# An antibody Fv against a Thermoanaerobacteraceae putative transcriptional regulator

The target was a putative transcriptional regulator from Thermoanaerobacteraceae, possibly a single domain of it.

Target sequence: MKNTKRINLIRIRKNNGLKVKDIANLLGISMSHYYKIEEGIRNPNLETSIKLSKILGSTIEELFSIDKLDDSSQKAV

Starting Fv, numbered sequentially along each chain: VH: QVQLQQSDAELVKPGASVKISCKASGYLVEYSQMHWVKQKPEQGLEWIGYIIIYDGYTKYNEKFKGKATLTADKSSSTAYMQLNSLTSEDSAVYFCKMYRAPYWGQGTTLTVSS VL: DIVMTQSQKFMSTSLGNRVSVTCKASQNVLNFLAWFQQKPGQSPKTLIYSASNRASGVPDRFTGSGSGTDFTLTINNVQSEDLAEYFCQQYNIIPFTFGGGTKLEIK

All structures were predicted, and every statement about binding rests on computed assessments of their interfaces rather than on measurement.

## 1. Heavy Y31R

Heavy Y31, in CDR-H1, packed against target K51 and I55 and hydrogen-bonded to K51. With arginine in its place, the Fv was expected to be a much weaker binder, so the starting design remained the running best. No reliable pose emerged. The swap probably exchanged a useful packing surface for a positive charge beside a lysine.

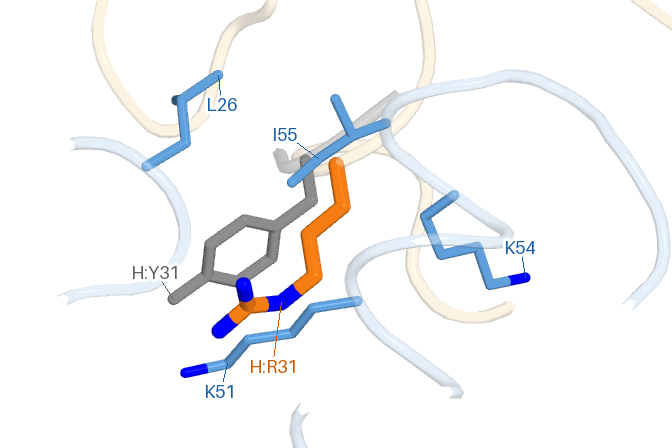
Heavy Y31R overlaid on the earlier pose near target K51, K54 and I55, with the old side chain gray, the new one orange and target residues blue. These views use one predicted model apiece and draw its polar contacts as dashes; only those that persist from model to model count as bonds in the text.

## 2. Heavy R100L

In CDR-H3, heavy R100 formed a salt bridge with target E62, lay against G57 and S58, and hydrogen-bonded to the G57 backbone. Leucine here gave a variant expected to bind far more weakly, and it was dropped. The model could not place it confidently. Leucine cannot pair with a carboxylate, so leaving E62 without a partner was a plausible cause.

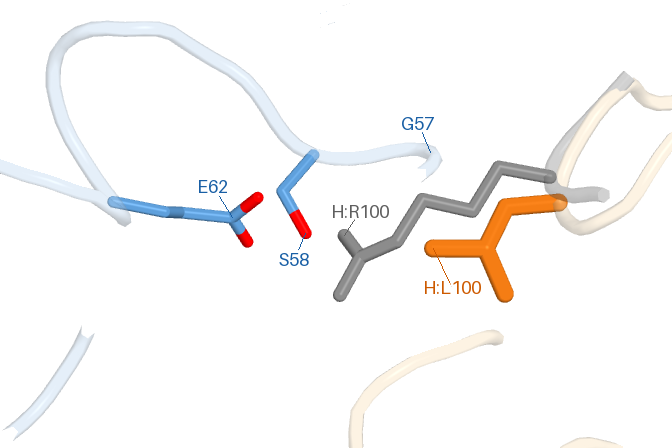
Heavy R100L overlaid on the earlier pose, with target G57, S58 and E62.

## 3. Heavy Y57E

Heavy Y57, in CDR-H2, rested on target L18 and D22 and hydrogen-bonded to D22 and the G17 backbone. A much weaker binder was expected from the swap to glutamate, and the running best stood. The binding geometry was uncertain, but glutamate would have offered L18 little nonpolar surface while bringing like charge toward D22.

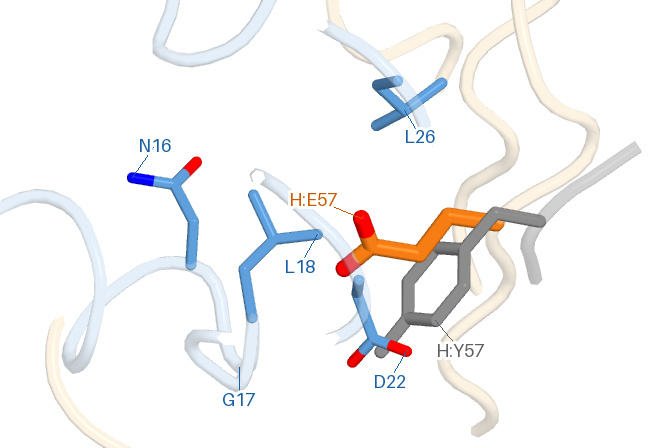
Heavy Y57E overlaid on the earlier pose, with target G17, L18 and D22.

## 4. Heavy Y57F

This swap removed only the hydroxyl through which heavy Y57 bonded to target G17 and D22. The variant was expected to be a much stronger binder and became the running best. Heavy F57 still packed on L18 and D22, without the hydrogen bonds. The ring was evidently the useful part. A partly buried hydroxyl may not repay the cost of shedding water, although the contacts alone did not explain so large a gain.

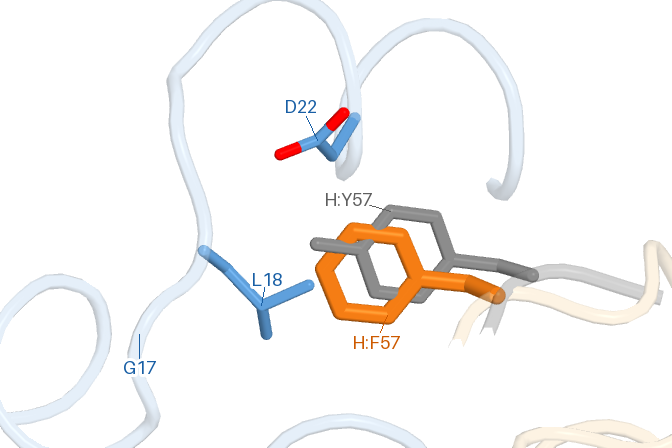
Heavy Y57F beside target G17, L18 and D22.

## 5. Heavy L28I and Y31Q

Both swaps lay in CDR-H1, where heavy L28 leaned on target K54 and heavy Y31 on K51 and I55. Together they were expected to weaken binding greatly, and neither was kept. No dependable pose was found. Loss of the ring would fit step 1, but the branching of isoleucine might also have disturbed the loop.

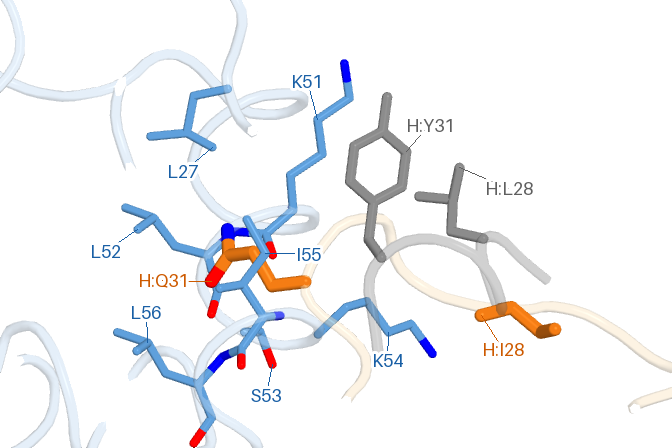
Heavy L28I and Y31Q overlaid on the earlier pose, with target K51, K54 and I55.

## 6. Heavy L28I and F57A

Heavy L28, the neighbor of target K54, again became isoleucine, while heavy F57, which covered L18 and D22, became alanine. The pair was expected to make a far weaker binder and was discarded. The complex could not be modelled with confidence. A methyl group probably left L18 uncovered, though L28I was never tested alone and may have contributed.

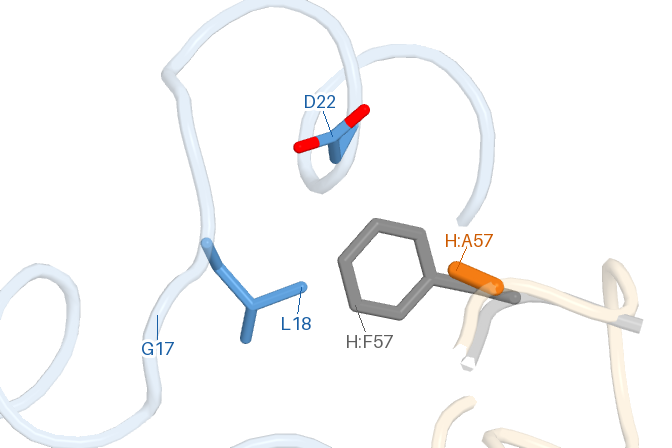
Heavy F57A overlaid on the earlier pose, with target G17, L18 and D22.

## 7. Heavy Y50E and R100S

Heavy Y50, in CDR-H2, hydrogen-bonded to the backbone of target N16, and heavy R100 engaged G57 and E62. Swapping them for glutamate and serine left the Fv expected to bind much more weakly, so the running best held.

The pose moved, with heavy E50 only grazing N16 and heavy S100 making no lasting contact. Packing also disappeared between heavy F57 and target D22, light L30 and target R11, and light I94 and target N16. Removing polar anchors at separate sites may have let the Fv slip.

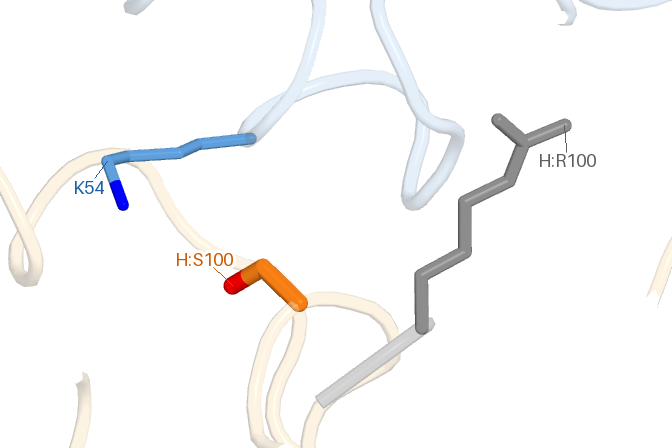
Heavy R100S near target K54, with the old binder overlaid on the new pose.

## 8. Heavy Y31D and Y50P

Aspartate replaced heavy Y31, which lay on target K51 and I55, and proline replaced heavy Y50, which bonded to the N16 backbone. The expectation was a much weaker binder, and both swaps were set aside. No trustworthy pose resulted. Aspartate might complement a lysine but would cover I55 poorly, while proline lacks the hydroxyl and can distort a strand. Either could have been responsible.

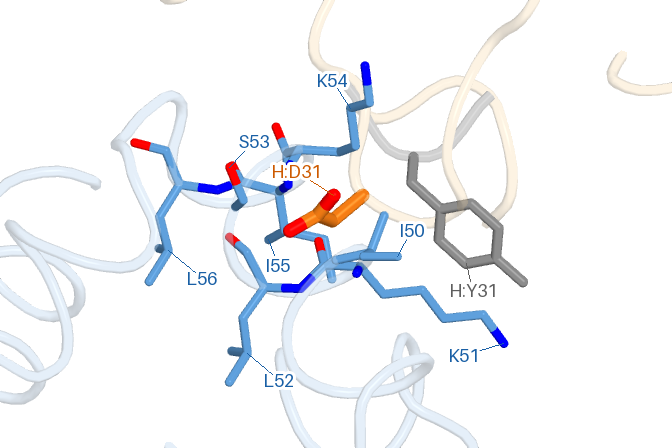
Heavy Y31D overlaid on the earlier pose, with target K51, K54 and I55.

## 9. Heavy R100G and light N53K

Heavy R100 held target G57 and E62, whereas light N53, in CDR-L2, merely brushed E62. With glycine and lysine at these respective positions, the Fv was expected to be a stronger binder, and it became the running best.

Heavy G100 hardly reached G57, but light K53 formed a salt bridge with E62. Elsewhere, light F32 gained packing on target N15 and light N92 lost its hydrogen bonding to that residue. The lysine seemed to take over the arginine's role from the other chain, which could explain the contrast with step 2, although neither swap was tested separately.

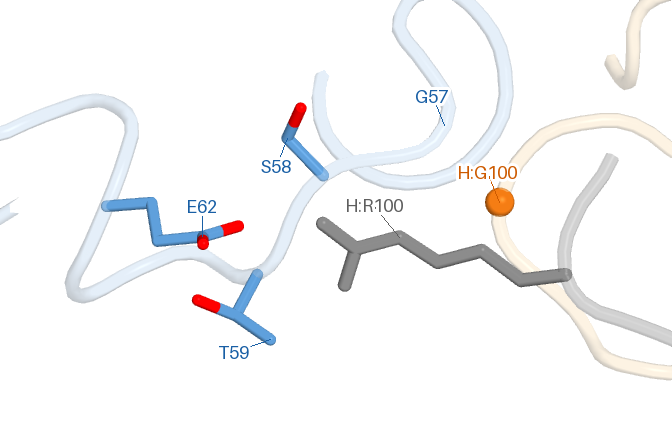
Heavy R100G beside target G57, S58, T59 and E62.

## 10. Heavy Y99H and light F32E

Heavy Y99, in CDR-H3, hydrogen-bonded to target N16 and packed on N16, L56 and G57. Light F32, in CDR-L1, lay against target R11, I12 and N15. Histidine at the first position and glutamate at the second were together expected to strengthen binding, and both entered the running best.

Heavy H99 made only faint contact, while light E32 formed a salt bridge with R11. CDR-L3 closed on target N15: light I93 packed against it, and the backbones of light N92 and I94 hydrogen-bonded to it. Heavy Y27 lost its backbone bond to target K54. Charge pairing and a closer CDR-L3 fit may have outweighed the lost aromatic packing, but the gain belonged to the pair.

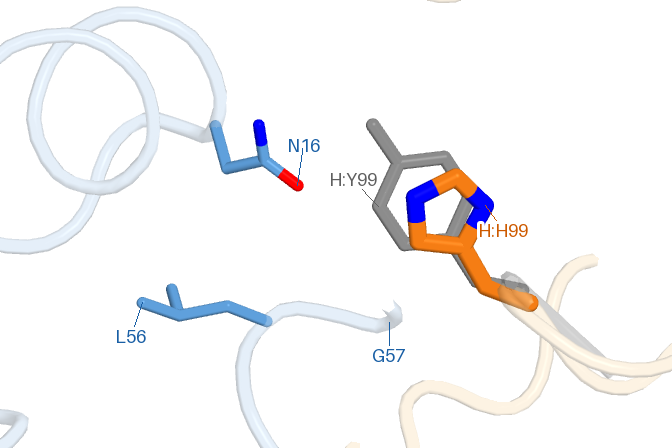
Heavy Y99H beside target N16, L56 and G57.

## 11. Heavy H99S

Heavy H99, which only skimmed target N16, L56 and G57, was shortened to serine. Expected binding was about the same, and histidine stayed in the running best. Heavy S99 just reached G57, and heavy Y31 gained a main-chain hydrogen bond with target I55. The histidine side chain apparently contributed little.

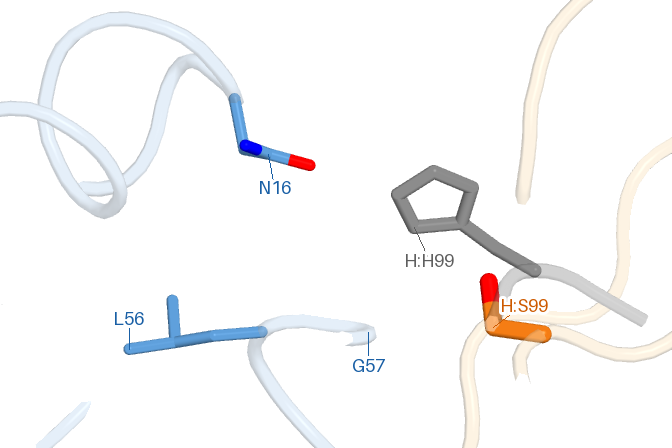
Heavy H99S beside target N16, L56 and G57.

## 12. Heavy S32V and light I93Y

Heavy S32, in CDR-H1, scarcely met target K54, and light I93 packed on target N15. After swaps to valine and tyrosine, the Fv was expected to be neither a stronger nor a weaker binder, so neither was carried forward. Heavy V32 now packed on K54, and light Y93 kept the N15 contact. These sites seemed to accept extra bulk without rewarding it, unless opposing effects cancelled.

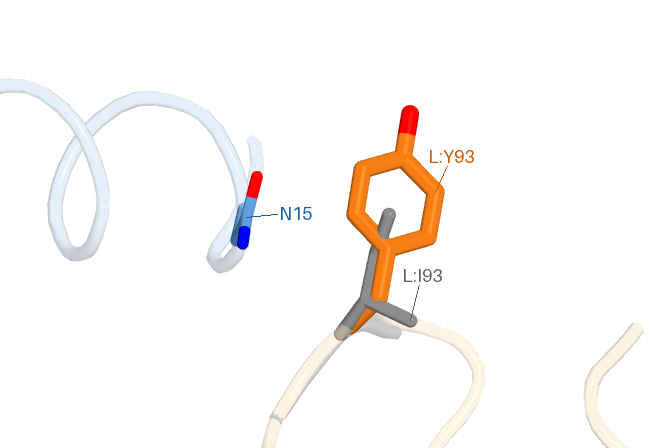
Light I93Y beside target N15.

## 13. Heavy Y50F and I52R

Within CDR-H2, heavy Y50 lost the hydroxyl that bonded to the target N16 backbone, and heavy I52, which sat on target L26, became arginine. This variant was expected to be a far weaker binder and was not retained.

In a shifted pose, heavy F50 barely reached N16, while heavy R52 bonded to its backbone and packed on target L18 and I55. New contacts appeared at target K54, L56 and T59, but heavy F57 left L18 and D22, and heavy D55 left L26. The long, charged arginine may have crowded the nonpolar patch, though the missing hydroxyl could also have mattered.

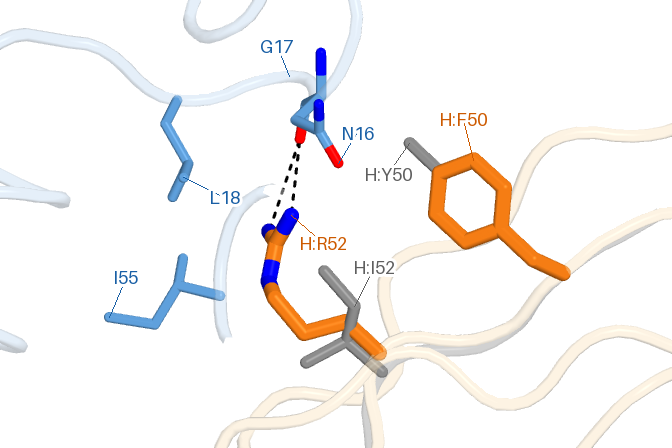
Heavy I52R and Y50F near target N16, L18 and I55, with the old binder overlaid on the new pose.

## 14. Heavy K59V and light I94H

Heavy K59, in CDR-H2, lay along target G17 and bonded to its backbone. Light I94 packed on target N16 and shared a main-chain hydrogen bond with N15. Their swaps to valine and histidine were expected to yield a much weaker binder, leaving the running best intact.

Heavy V59 made only glancing contact with N16 and G17. Light H94 still bonded to the N15 backbone and packed on N16, but light I93 came away from N15. Valine's short reach and a disturbed CDR-L3 were both plausible causes.

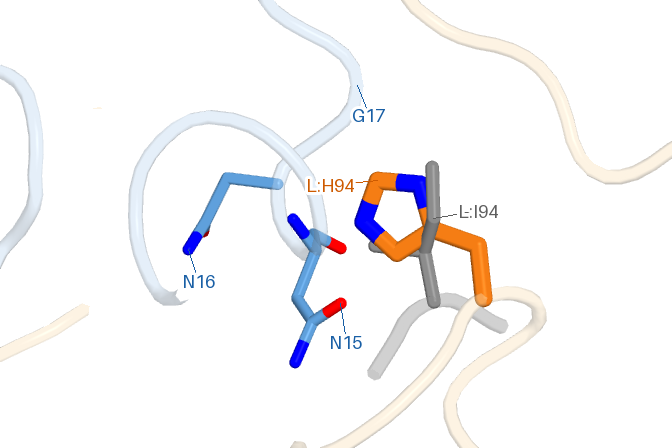
Light I94H beside target N15, N16 and G17.

## 15. Heavy F57R

Arginine replaced the ring of heavy F57, which packed on target L18 and D22. Binding was expected to be much weaker, and phenylalanine stayed.

Heavy R57 formed a salt bridge with D22 but gave up L18. CDR-H1 gained contacts with target K54 and I55, while light I93 and I94 lost their hold on target N15. Taken with the other swaps at this position, the result suggested that nonpolar cover for L18 mattered more than matching the charge of D22.

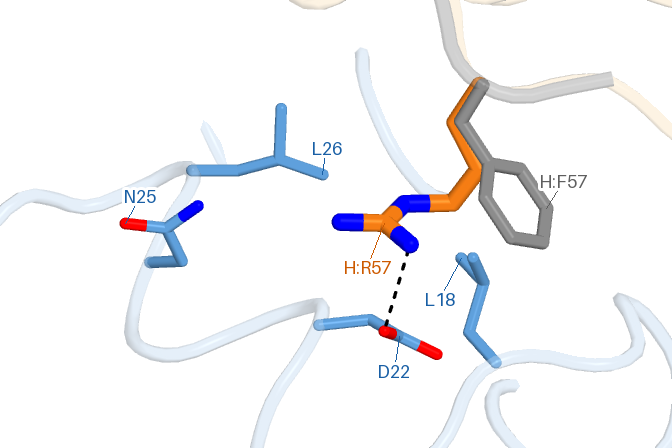
Heavy F57R near target L18, D22 and L26, with the old binder overlaid on the new pose.

## 16. Heavy Q33I and light I93H

Heavy Q33, in CDR-H1, linked target N16 and the I55 backbone through hydrogen bonds, and light I93 rested on target N15. With isoleucine and histidine in their places, a far weaker binder was expected, and the pair was rejected.

The Fv settled differently, with heavy I33 merely packing on N16 and light H93 hardly meeting N15. Contacts arose at target K54, L56 and V77, but heavy Y31 left I55, light L30 left R11, and light N92 lost its backbone bond to N15. Isoleucine's inability to hydrogen-bond was a likely factor, though not an isolated one.

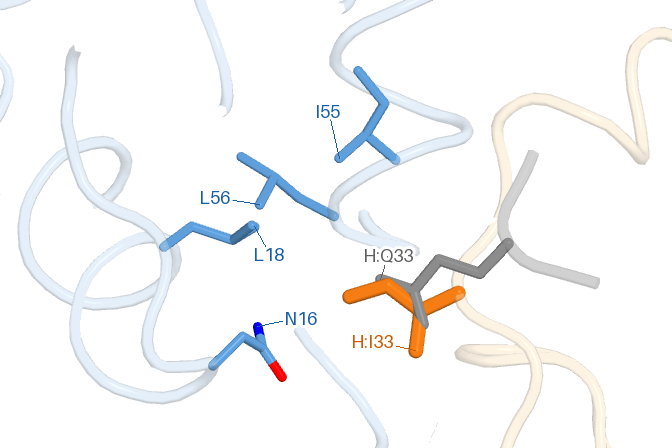
Heavy Q33I beside target N16, L18, I55 and L56.

## 17. Heavy Q33N

This swap kept the amide of heavy Q33, which bonded to target N16 and the I55 backbone, but shortened the side chain by one methylene. The variant was expected to be a much weaker binder and did not displace the running best. Heavy N33 retained the bond to I55 and lost that to N16, while heavy Y27 regained its backbone bond to target K54. Asparagine was apparently too short to span the gap.

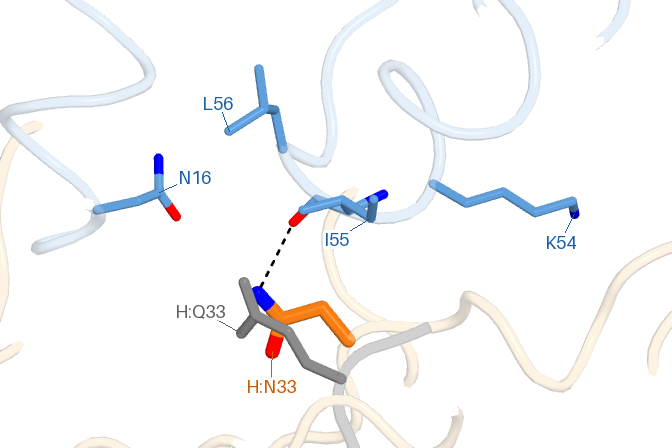
Heavy Q33N beside target N16, K54, I55 and L56.

## 18. Heavy D55Y and light F96I

Heavy D55, in CDR-H2, packed on target L26, and light F96, in CDR-L3, only brushed target N16. Swaps to tyrosine and isoleucine were expected to weaken binding sharply and were not adopted.

Heavy Y55 bonded to the L26 backbone and packed on L26 and I55, while light I96 had no persistent target contact. However, heavy I52 and Y54 lost L26, and heavy Y31 lost I55. The new ring may have displaced its neighbors, although light F96 might also have supported the pairing of the heavy and light chains.

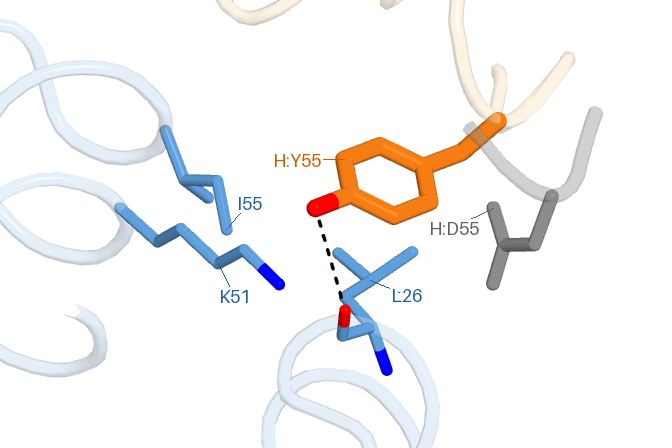
Heavy D55Y beside target L26, K51 and I55.

## The resulting design

The best design came from step 10 and carried heavy Y57F, Y99H and R100G with light F32E and N53K. Its interface was modelled confidently, and it was expected to be a much stronger binder than the starting Fv.

Final sequence: VH: QVQLQQSDAELVKPGASVKISCKASGYLVEYSQMHWVKQKPEQGLEWIGYIIIYDGFTKYNEKFKGKATLTADKSSSTAYMQLNSLTSEDSAVYFCKMHGAPYWGQGTTLTVSS VL: DIVMTQSQKFMSTSLGNRVSVTCKASQNVLNELAWFQQKPGQSPKTLIYSASKRASGVPDRFTGSGSGTDFTLTINNVQSEDLAEYFCQQYNIIPFTFGGGTKLEIK

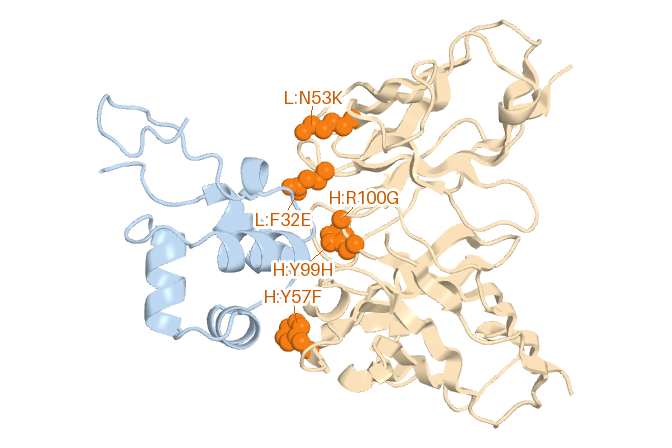
The final complex, with the target pale blue, the binder pale orange and side chains that differ from the start as orange spheres.

## What the predictions favored

On the helical target residues K51, K54, I55 and L26 and the loop residue L18, the predictions favored close, largely nonpolar packing. Heavy L28 and Y31 covered the lysines and I55, while heavy I52, Y54 and D55 surrounded L26. The clearest preference was for phenylalanine at heavy 57, over L18 and D22.

Target N15, N16 and G17 called for well-placed hydrogen-bonding groups. These came from a full-length glutamine at heavy 33, tyrosine at heavy 50, lysine at heavy 59 and the backbone of light N92 and I94.

Charge pairing accompanied gains at light E32, facing target R11, and light K53, facing target E62. Both arrived with a second swap, and the E62 bridge was not among the final model's main contacts, so the evidence was less firm. Heavy 99 accepted histidine or serine, and heavy 32 and light 93 tolerated larger residues when changed together.

The predictions disfavored charge at heavy 57, loss of the ring at heavy 31, a shorter amide at heavy 33, and removal of heavy R100 without another partner for E62. Variants with bulkier residues at heavy 52 or 55 also fared poorly, as new contacts came at the expense of established packing around L18 and L26.